# Designing a minibinder against enterobactin synthase component F

The target is enterobactin synthase component F from Roseobacteraceae, and the sequence used here may represent a single domain of it.

Target sequence: MTQSLTADEQKMAAIWSNVLGCEVSDPEANFMDLGGSSLLAAQVAKTATTQFGTKISVVDVIVAQSLREFVGELETA

The binder is a helical minibinder of 74 residues.

Starting binder sequence: SLARRLRAIAIRRALKEYLAEVGDPEQAGVDVDKMPEDLAEELYDVLQQAKTMRQRRIIFRIFIRKFRRILAAQ

The site on the target comprises M32, D33, S38, V58, V59, I62 and V63 in helices, and N30, G36, S37 and Q65 in loops. It therefore offers greasy side chains, small polar residues and an acidic group.

All structures and binding effects here are computed predictions, with no experimental measurements behind them. Each mutant is compared with the parent sequence, meaning the best design up to that point. Substitutions always refer to the binder, and both chains start with an I62, so watch which is meant.

## 1. I62F

The binder's I62, in helix 3, rests against the target's M32 and I62. Replacing it with phenylalanine is predicted to be very harmful.

The ring reaches target N30 and M32 but loses target I62. Binder Q49 and Q55 pick up contacts, while F63 leaves target M32, K66 loses its hydrogen bond to target G36, and R69 loses its salt bridge to target D33. The bulky ring probably shifts the helix out of place.

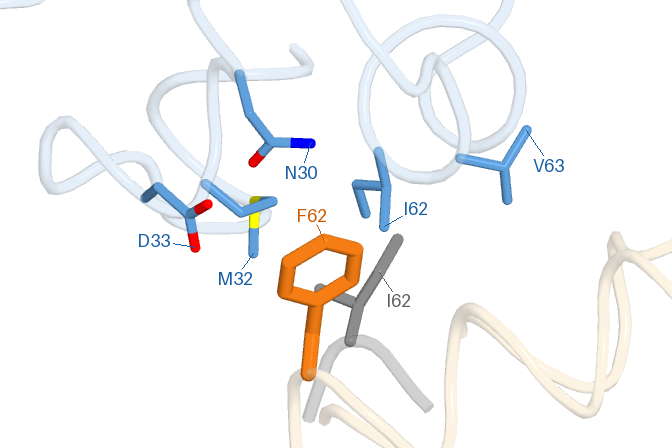
I62F near target N30, M32, D33, I62 and V63, with the old side chain gray, the new one orange and target residues blue. Dashes in these pictures mark polar contacts in a single prediction; the text counts only contacts that most of the models share.

## 2. E42A+Q49E+A50K

Binder E42, in helix 2, lies against target S38 and hydrogen-bonds to its backbone. Q49 grazes target V58 and V59, and loop residue A50 grazes V59. The predicted effect is strongly negative.

The mutant has no reliable docked position. Losing a hydrogen bond and placing charges beside valines could both contribute, but their effects cannot be separated.

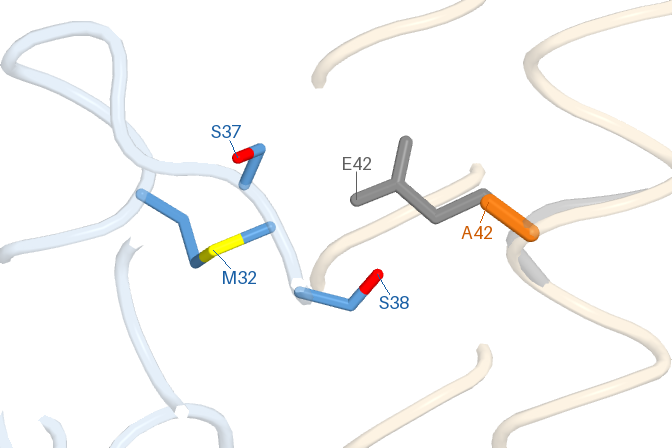
E42A near target M32, S37 and S38, with the mutant overlaid on the parent's pose.

## 3. F63Y

F63, in the binder's helix 3, leans on target M32. With tyrosine here, the design is predicted to bind better, and F63Y enters the parent sequence.

Tyrosine keeps the aromatic ring and the M32 contact. Its hydroxyl might suit a partly exposed position, though the contacts at this residue do not explain the gain.

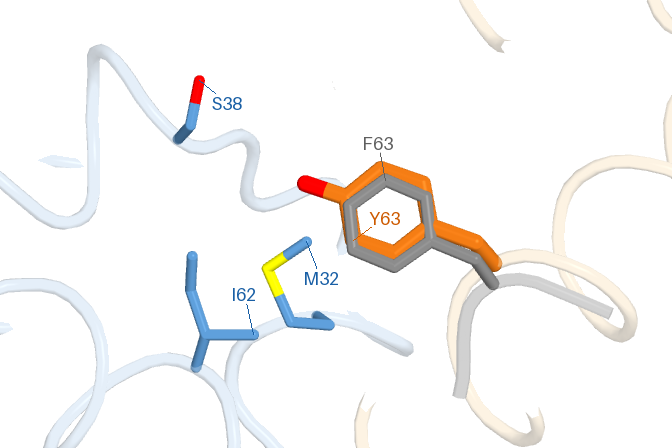
F63Y alongside target M32, S38 and I62.

## 4. A20K

A20 sits in the binder's helix 1 and makes no lasting contact with the target. Lysine is predicted to be harmless, with no real benefit, so the parent stays.

K20 also stays clear of the target, which probably explains the tolerance. Elsewhere, binder R69 settles against target D33.

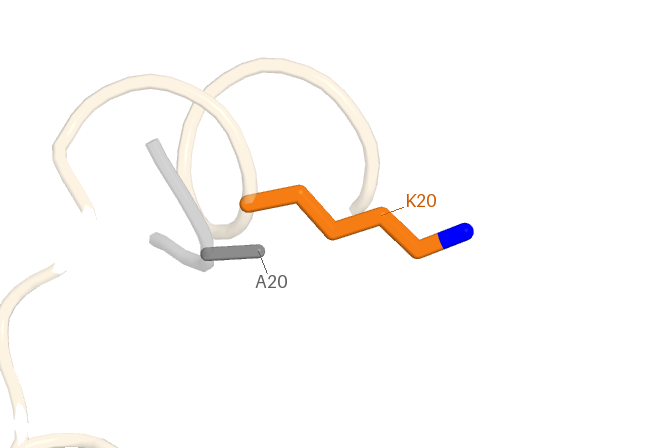
A20K, with no target residue close enough to draw.

## 5. E42H+I58V+I62M

Binder E42 hydrogen-bonds to target S38, I58 touches target V63, and I62 meets the target's M32 and I62. This mutant is predicted to bind far worse.

Its placement on the target becomes uncertain. The substitutions remove a carboxylate and reshape the hydrophobic face of helix 3 at once, and either change could be responsible.

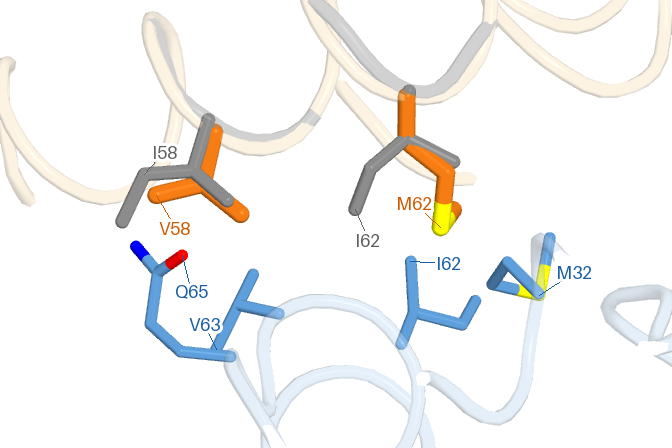
I62M and I58V near target M32, I62, V63 and Q65, overlaid on the parent's pose.

## 6. I59Q

I59, in the binder's helix 3, makes a hydrophobic contact with target V63. Glutamine here is predicted to be severely harmful.

This substitution alone leaves the binder without a dependable binding mode. A valine side chain offers an amide no hydrogen-bond partner, so position 59 probably needs to stay nonpolar.

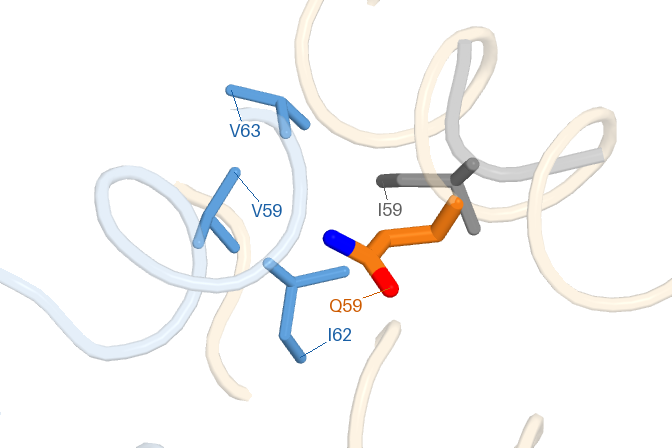
I59Q near target V59, I62 and V63, overlaid on the parent's pose.

## 7. L6E+Q48L+F60L

Binder L6, Q48 and F60 lie in helices 1, 2 and 3, respectively, and none consistently touches the target. The predicted effect is neutral, and the parent is kept.

The replacements remain out of contact too. Each may matter little, or their effects may cancel.

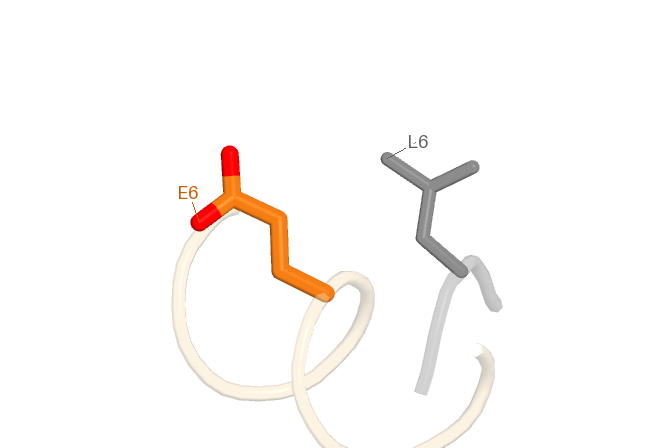
L6E, with no target residue within drawing range.

## 8. V46E+I59V+R69N

Binder V46, in helix 2, contacts target I62, while I59 contacts target V63 and R69 forms a salt bridge with target D33. Together, the substitutions have a large negative predicted effect.

No trustworthy complex emerges. A charge beside the target's isoleucine is a plausible cause, but so are the shorter side chain at 59 and the removal of the arginine.

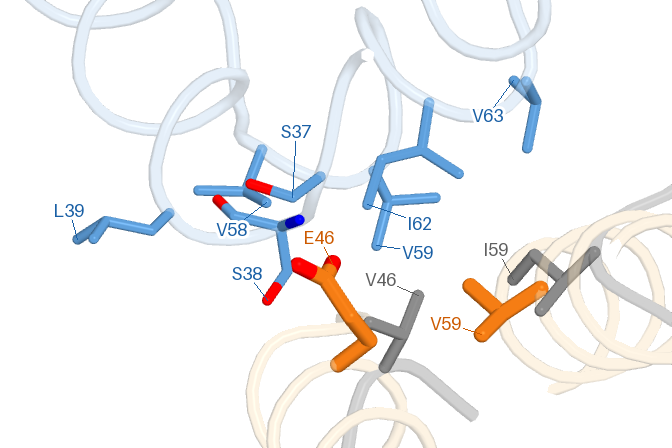
V46E and I59V near target S38, V58, V59, I62 and V63, overlaid on the parent's pose.

## 9. I59D+Y63E+K66Q

Along the binder's helix 3, I59 touches target V63, Y63 touches target M32, and K66 hydrogen-bonds to the backbone of target G36. Much worse binding is predicted.

The mutant cannot be placed with confidence. Carboxylates are costly to bury against greasy residues, and I59D fits the lesson of I59Q, although no single substitution can be blamed here.

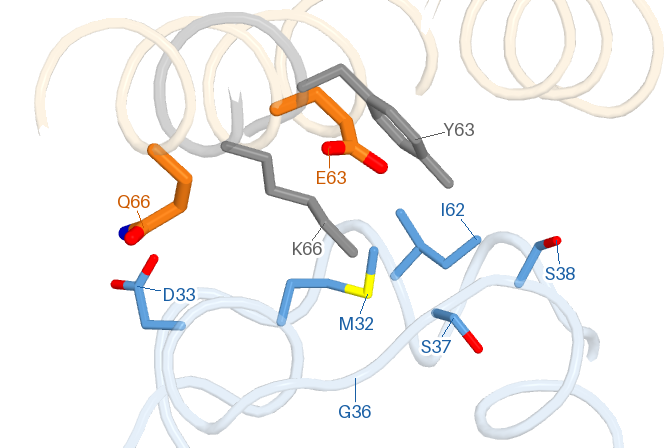
K66Q and Y63E near target M32, D33, G36, S38 and I62, overlaid on the parent's pose.

## 10. Q27L+E41I

Binder Q27 is in a loop and E41 is in helix 2, both without stable target contacts. The pair is predicted to be harmful.

Neither new residue engages the target, so contacts do not account for the loss. Swapping polar groups for hydrophobic ones may affect the binder's own structure.

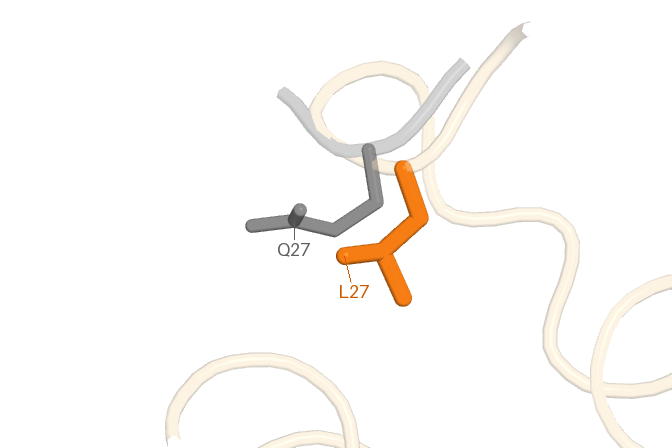
Q27L, too far from the target for any of its residues to be drawn.

## 11. A50T+R65N

Binder A50 only brushes target V59, whereas R65, in helix 3, forms a salt bridge with target D33. The predicted effect is negative.

T50 makes firmer contact with V59, and binder I59 now reaches target I62, but N65 loses hold of the target. The added packing seems not to repay the missing salt bridge, though neither substitution is tested alone.

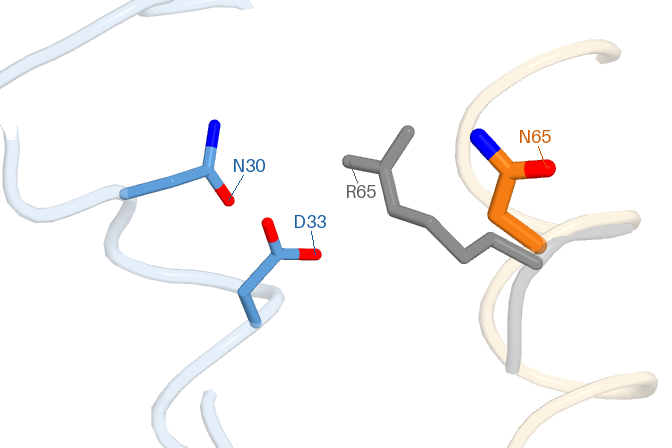
R65N beside target N30 and D33.

## 12. R56K+I62A

In helix 3, binder R56 has no persistent target contact, and I62 sits against the target's M32 and I62. The combination is predicted to be helpful, and both substitutions are carried forward.

K56 stays out of contact, and A62 retains only M32. Binder Q55 gains target V63, and R69 hydrogen-bonds to the backbone of target M32. A small residue at 62 may let the helix seat better, consistent with the poor results for phenylalanine and the methionine-containing mutant. A contribution from R56K cannot be excluded.

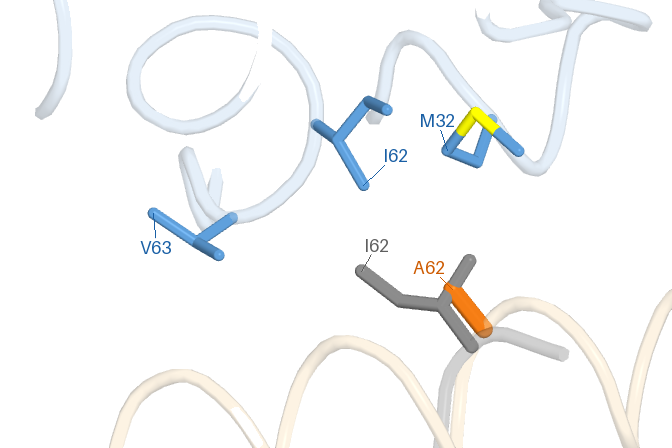
I62A facing target M32, I62 and V63.

## 13. L6E+Q27L+F60L

None of the binder's L6, Q27 and F60 is in regular contact with the target. This mutant is predicted to bind better and becomes the parent sequence.

The new residues make no steady contacts either, and binder R69 loses its hydrogen bond to target M32, so the interface does not explain the improvement. These substitutions appeared in mutants 7 and 10 without benefit, which suggests that their companions or the parent background matter.

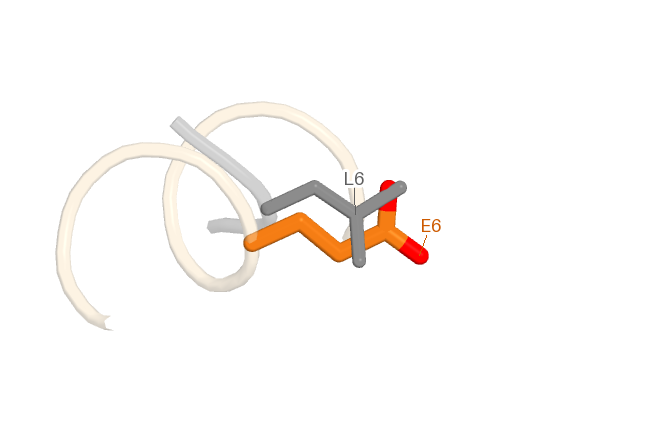
L6E, with no target residue near enough to appear.

## 14. E42H+Q49M+R65N

Binder E42 now nestles against target S37 and S38, hydrogen-bonding to both the backbone and side chain of S38. Q49 skims target V58 and V59, and R65 pairs with target D33. The substitutions are predicted to be highly harmful.

M49 fits against both valines, but H42 hardly reaches S38 and N65 disengages. Once more, extra packing apparently fails to make up for lost polar interactions.

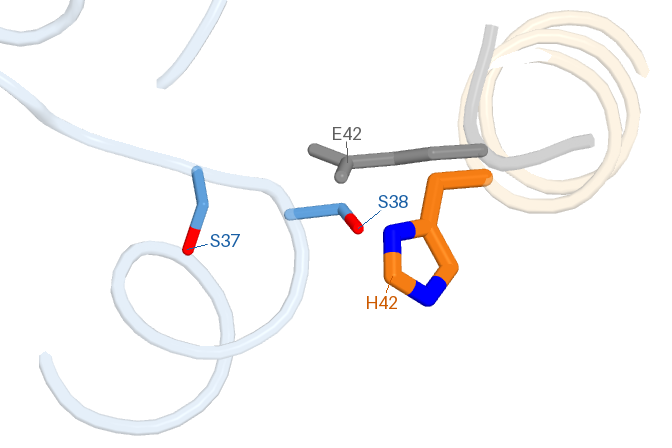
E42H next to target S37 and S38.

## 15. V46I

The binder's V46 meets target I62. Isoleucine leaves predicted binding essentially unchanged, and the parent keeps valine.

I46 preserves that contact and extends to target S38. The position seems to accept either branched hydrophobic residue, and an added contact does not necessarily bring a gain.

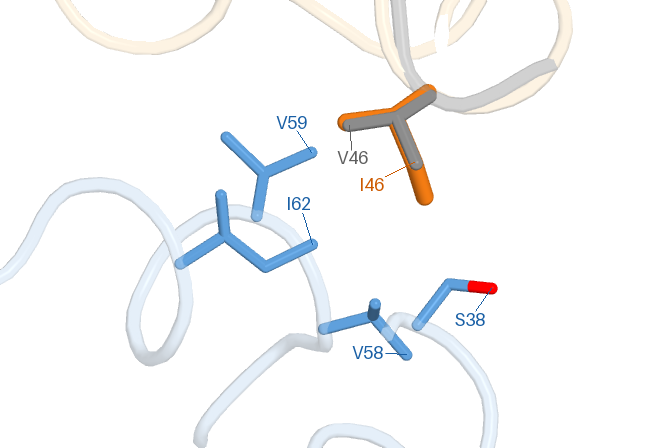
V46I among target S38, V58, V59 and I62.

## 16. E42D+Q55L

Binder E42 engages target S37 and S38, while Q55, in helix 3, lies against target V59 and V63. The predicted effect is large and negative.

D42 keeps the hydrogen bonds to S38 but loses S37, and L55 keeps V63 but loses V59. Binder R69 regains its hydrogen bond to target M32. Aspartate's shorter reach, leucine's different shape, or both may spoil the fit.

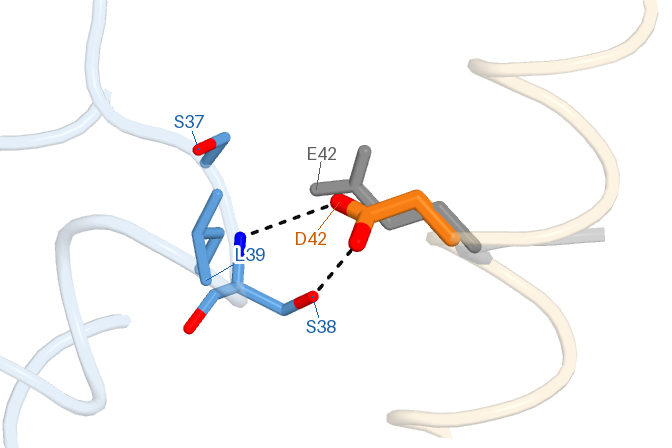
E42D beside target S37, S38 and L39.

## 17. E42H

Here only binder E42 changes, the residue that touches target S37 and hydrogen-bonds to S38. With histidine, the design is predicted to bind much worse.

H42 makes just a glancing contact with S38, and the hydrogen bonds disappear. This substitution alone could therefore account for much of the loss in mutants 5 and 14. Glutamate probably supplies both the hydrogen-bond acceptors and the reach that this spot favors.

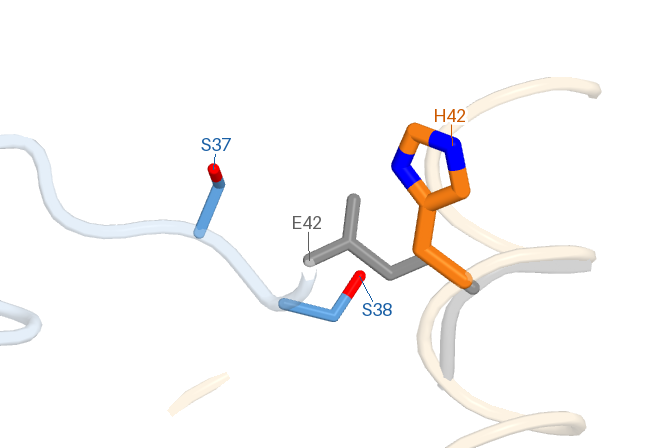
E42H shown with target S37 and S38.

## 18. E42R+R65D+R69Y

Binder E42 holds target S37 and S38, R65 bridges to target D33, and R69 only brushes D33. The trio is predicted to be very harmful.

The docking is no longer well defined. Arginine cannot accept hydrogen bonds as glutamate does, and aspartate at 65 would be expected to repel D33, but the individual costs are unknown.

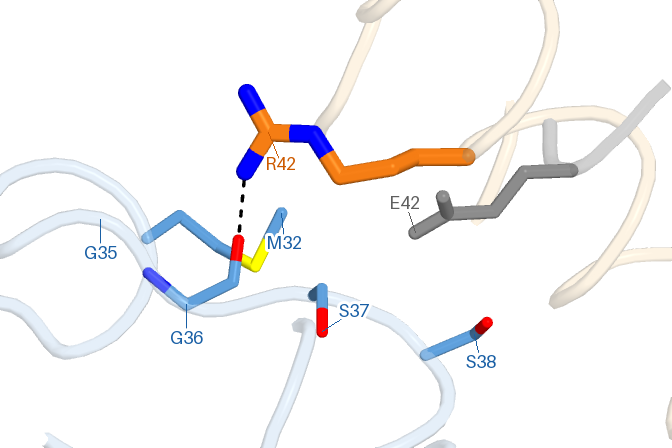
E42R near target M32, G35, G36, S37 and S38, overlaid on the parent's pose.

## 19. A14G

A14, in the binder's helix 1, has no sustained target contact. Glycine is predicted to be harmless but no improvement, so it is not retained.

G14 also makes no such contact. Binder E42 loses its hydrogen bond to the side chain of target S38, with little apparent cost.

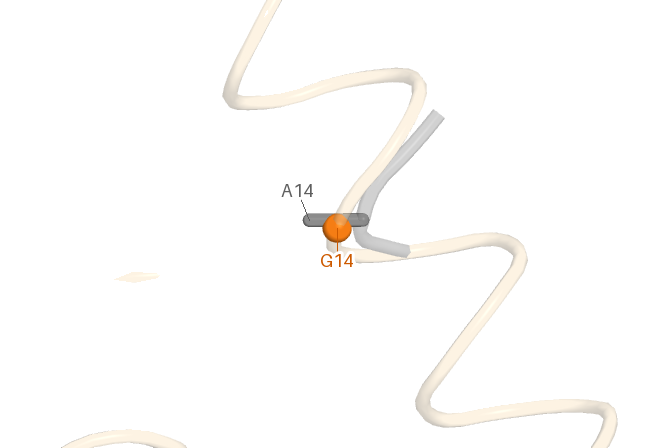
A14G, with no target residue close enough to show.

## The best design and what the target wants

The best design is mutant 13, which differs from the start by L6E+Q27L+R56K+F60L+I62A+F63Y. It is predicted to bind far better than the starting design, and its interface is modelled with confidence.

Final binder sequence: SLARRERAIAIRRALKEYLAEVGDPELAGVDVDKMPEDLAEELYDVLQQAKTMRQKRIILRAYIRKFRRILAAQ

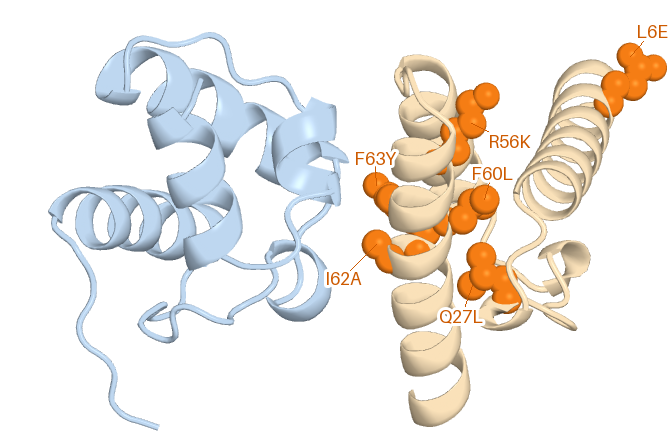
The final complex, with the target pale blue, the binder pale orange and side chains that differ from the start as orange spheres.

The predictions favor a hydrophobic center with polar anchors. Binder V46, or isoleucine there, covers target I62, while I58 and I59 meet target V63, and Q55 spans target V59 and V63. Against target M32, they favor tyrosine at binder position 63 and a small residue at 62, although alanine is only tested together with R56K.

The best-supported anchor is binder E42 at target S37 and S38, since every mutant replacing it is predicted to bind far worse. The predictions also favor keeping R65 opposite target D33 and K66 at the backbone of target G36, though both are only changed in combinations.

They argue against a bulky ring at binder position 62, a polar residue at 59, histidine at 42, and trading polar anchors for extra packing. Positions away from the interface often tolerate change, but they can shift predicted binding in either direction for reasons the contacts do not reveal.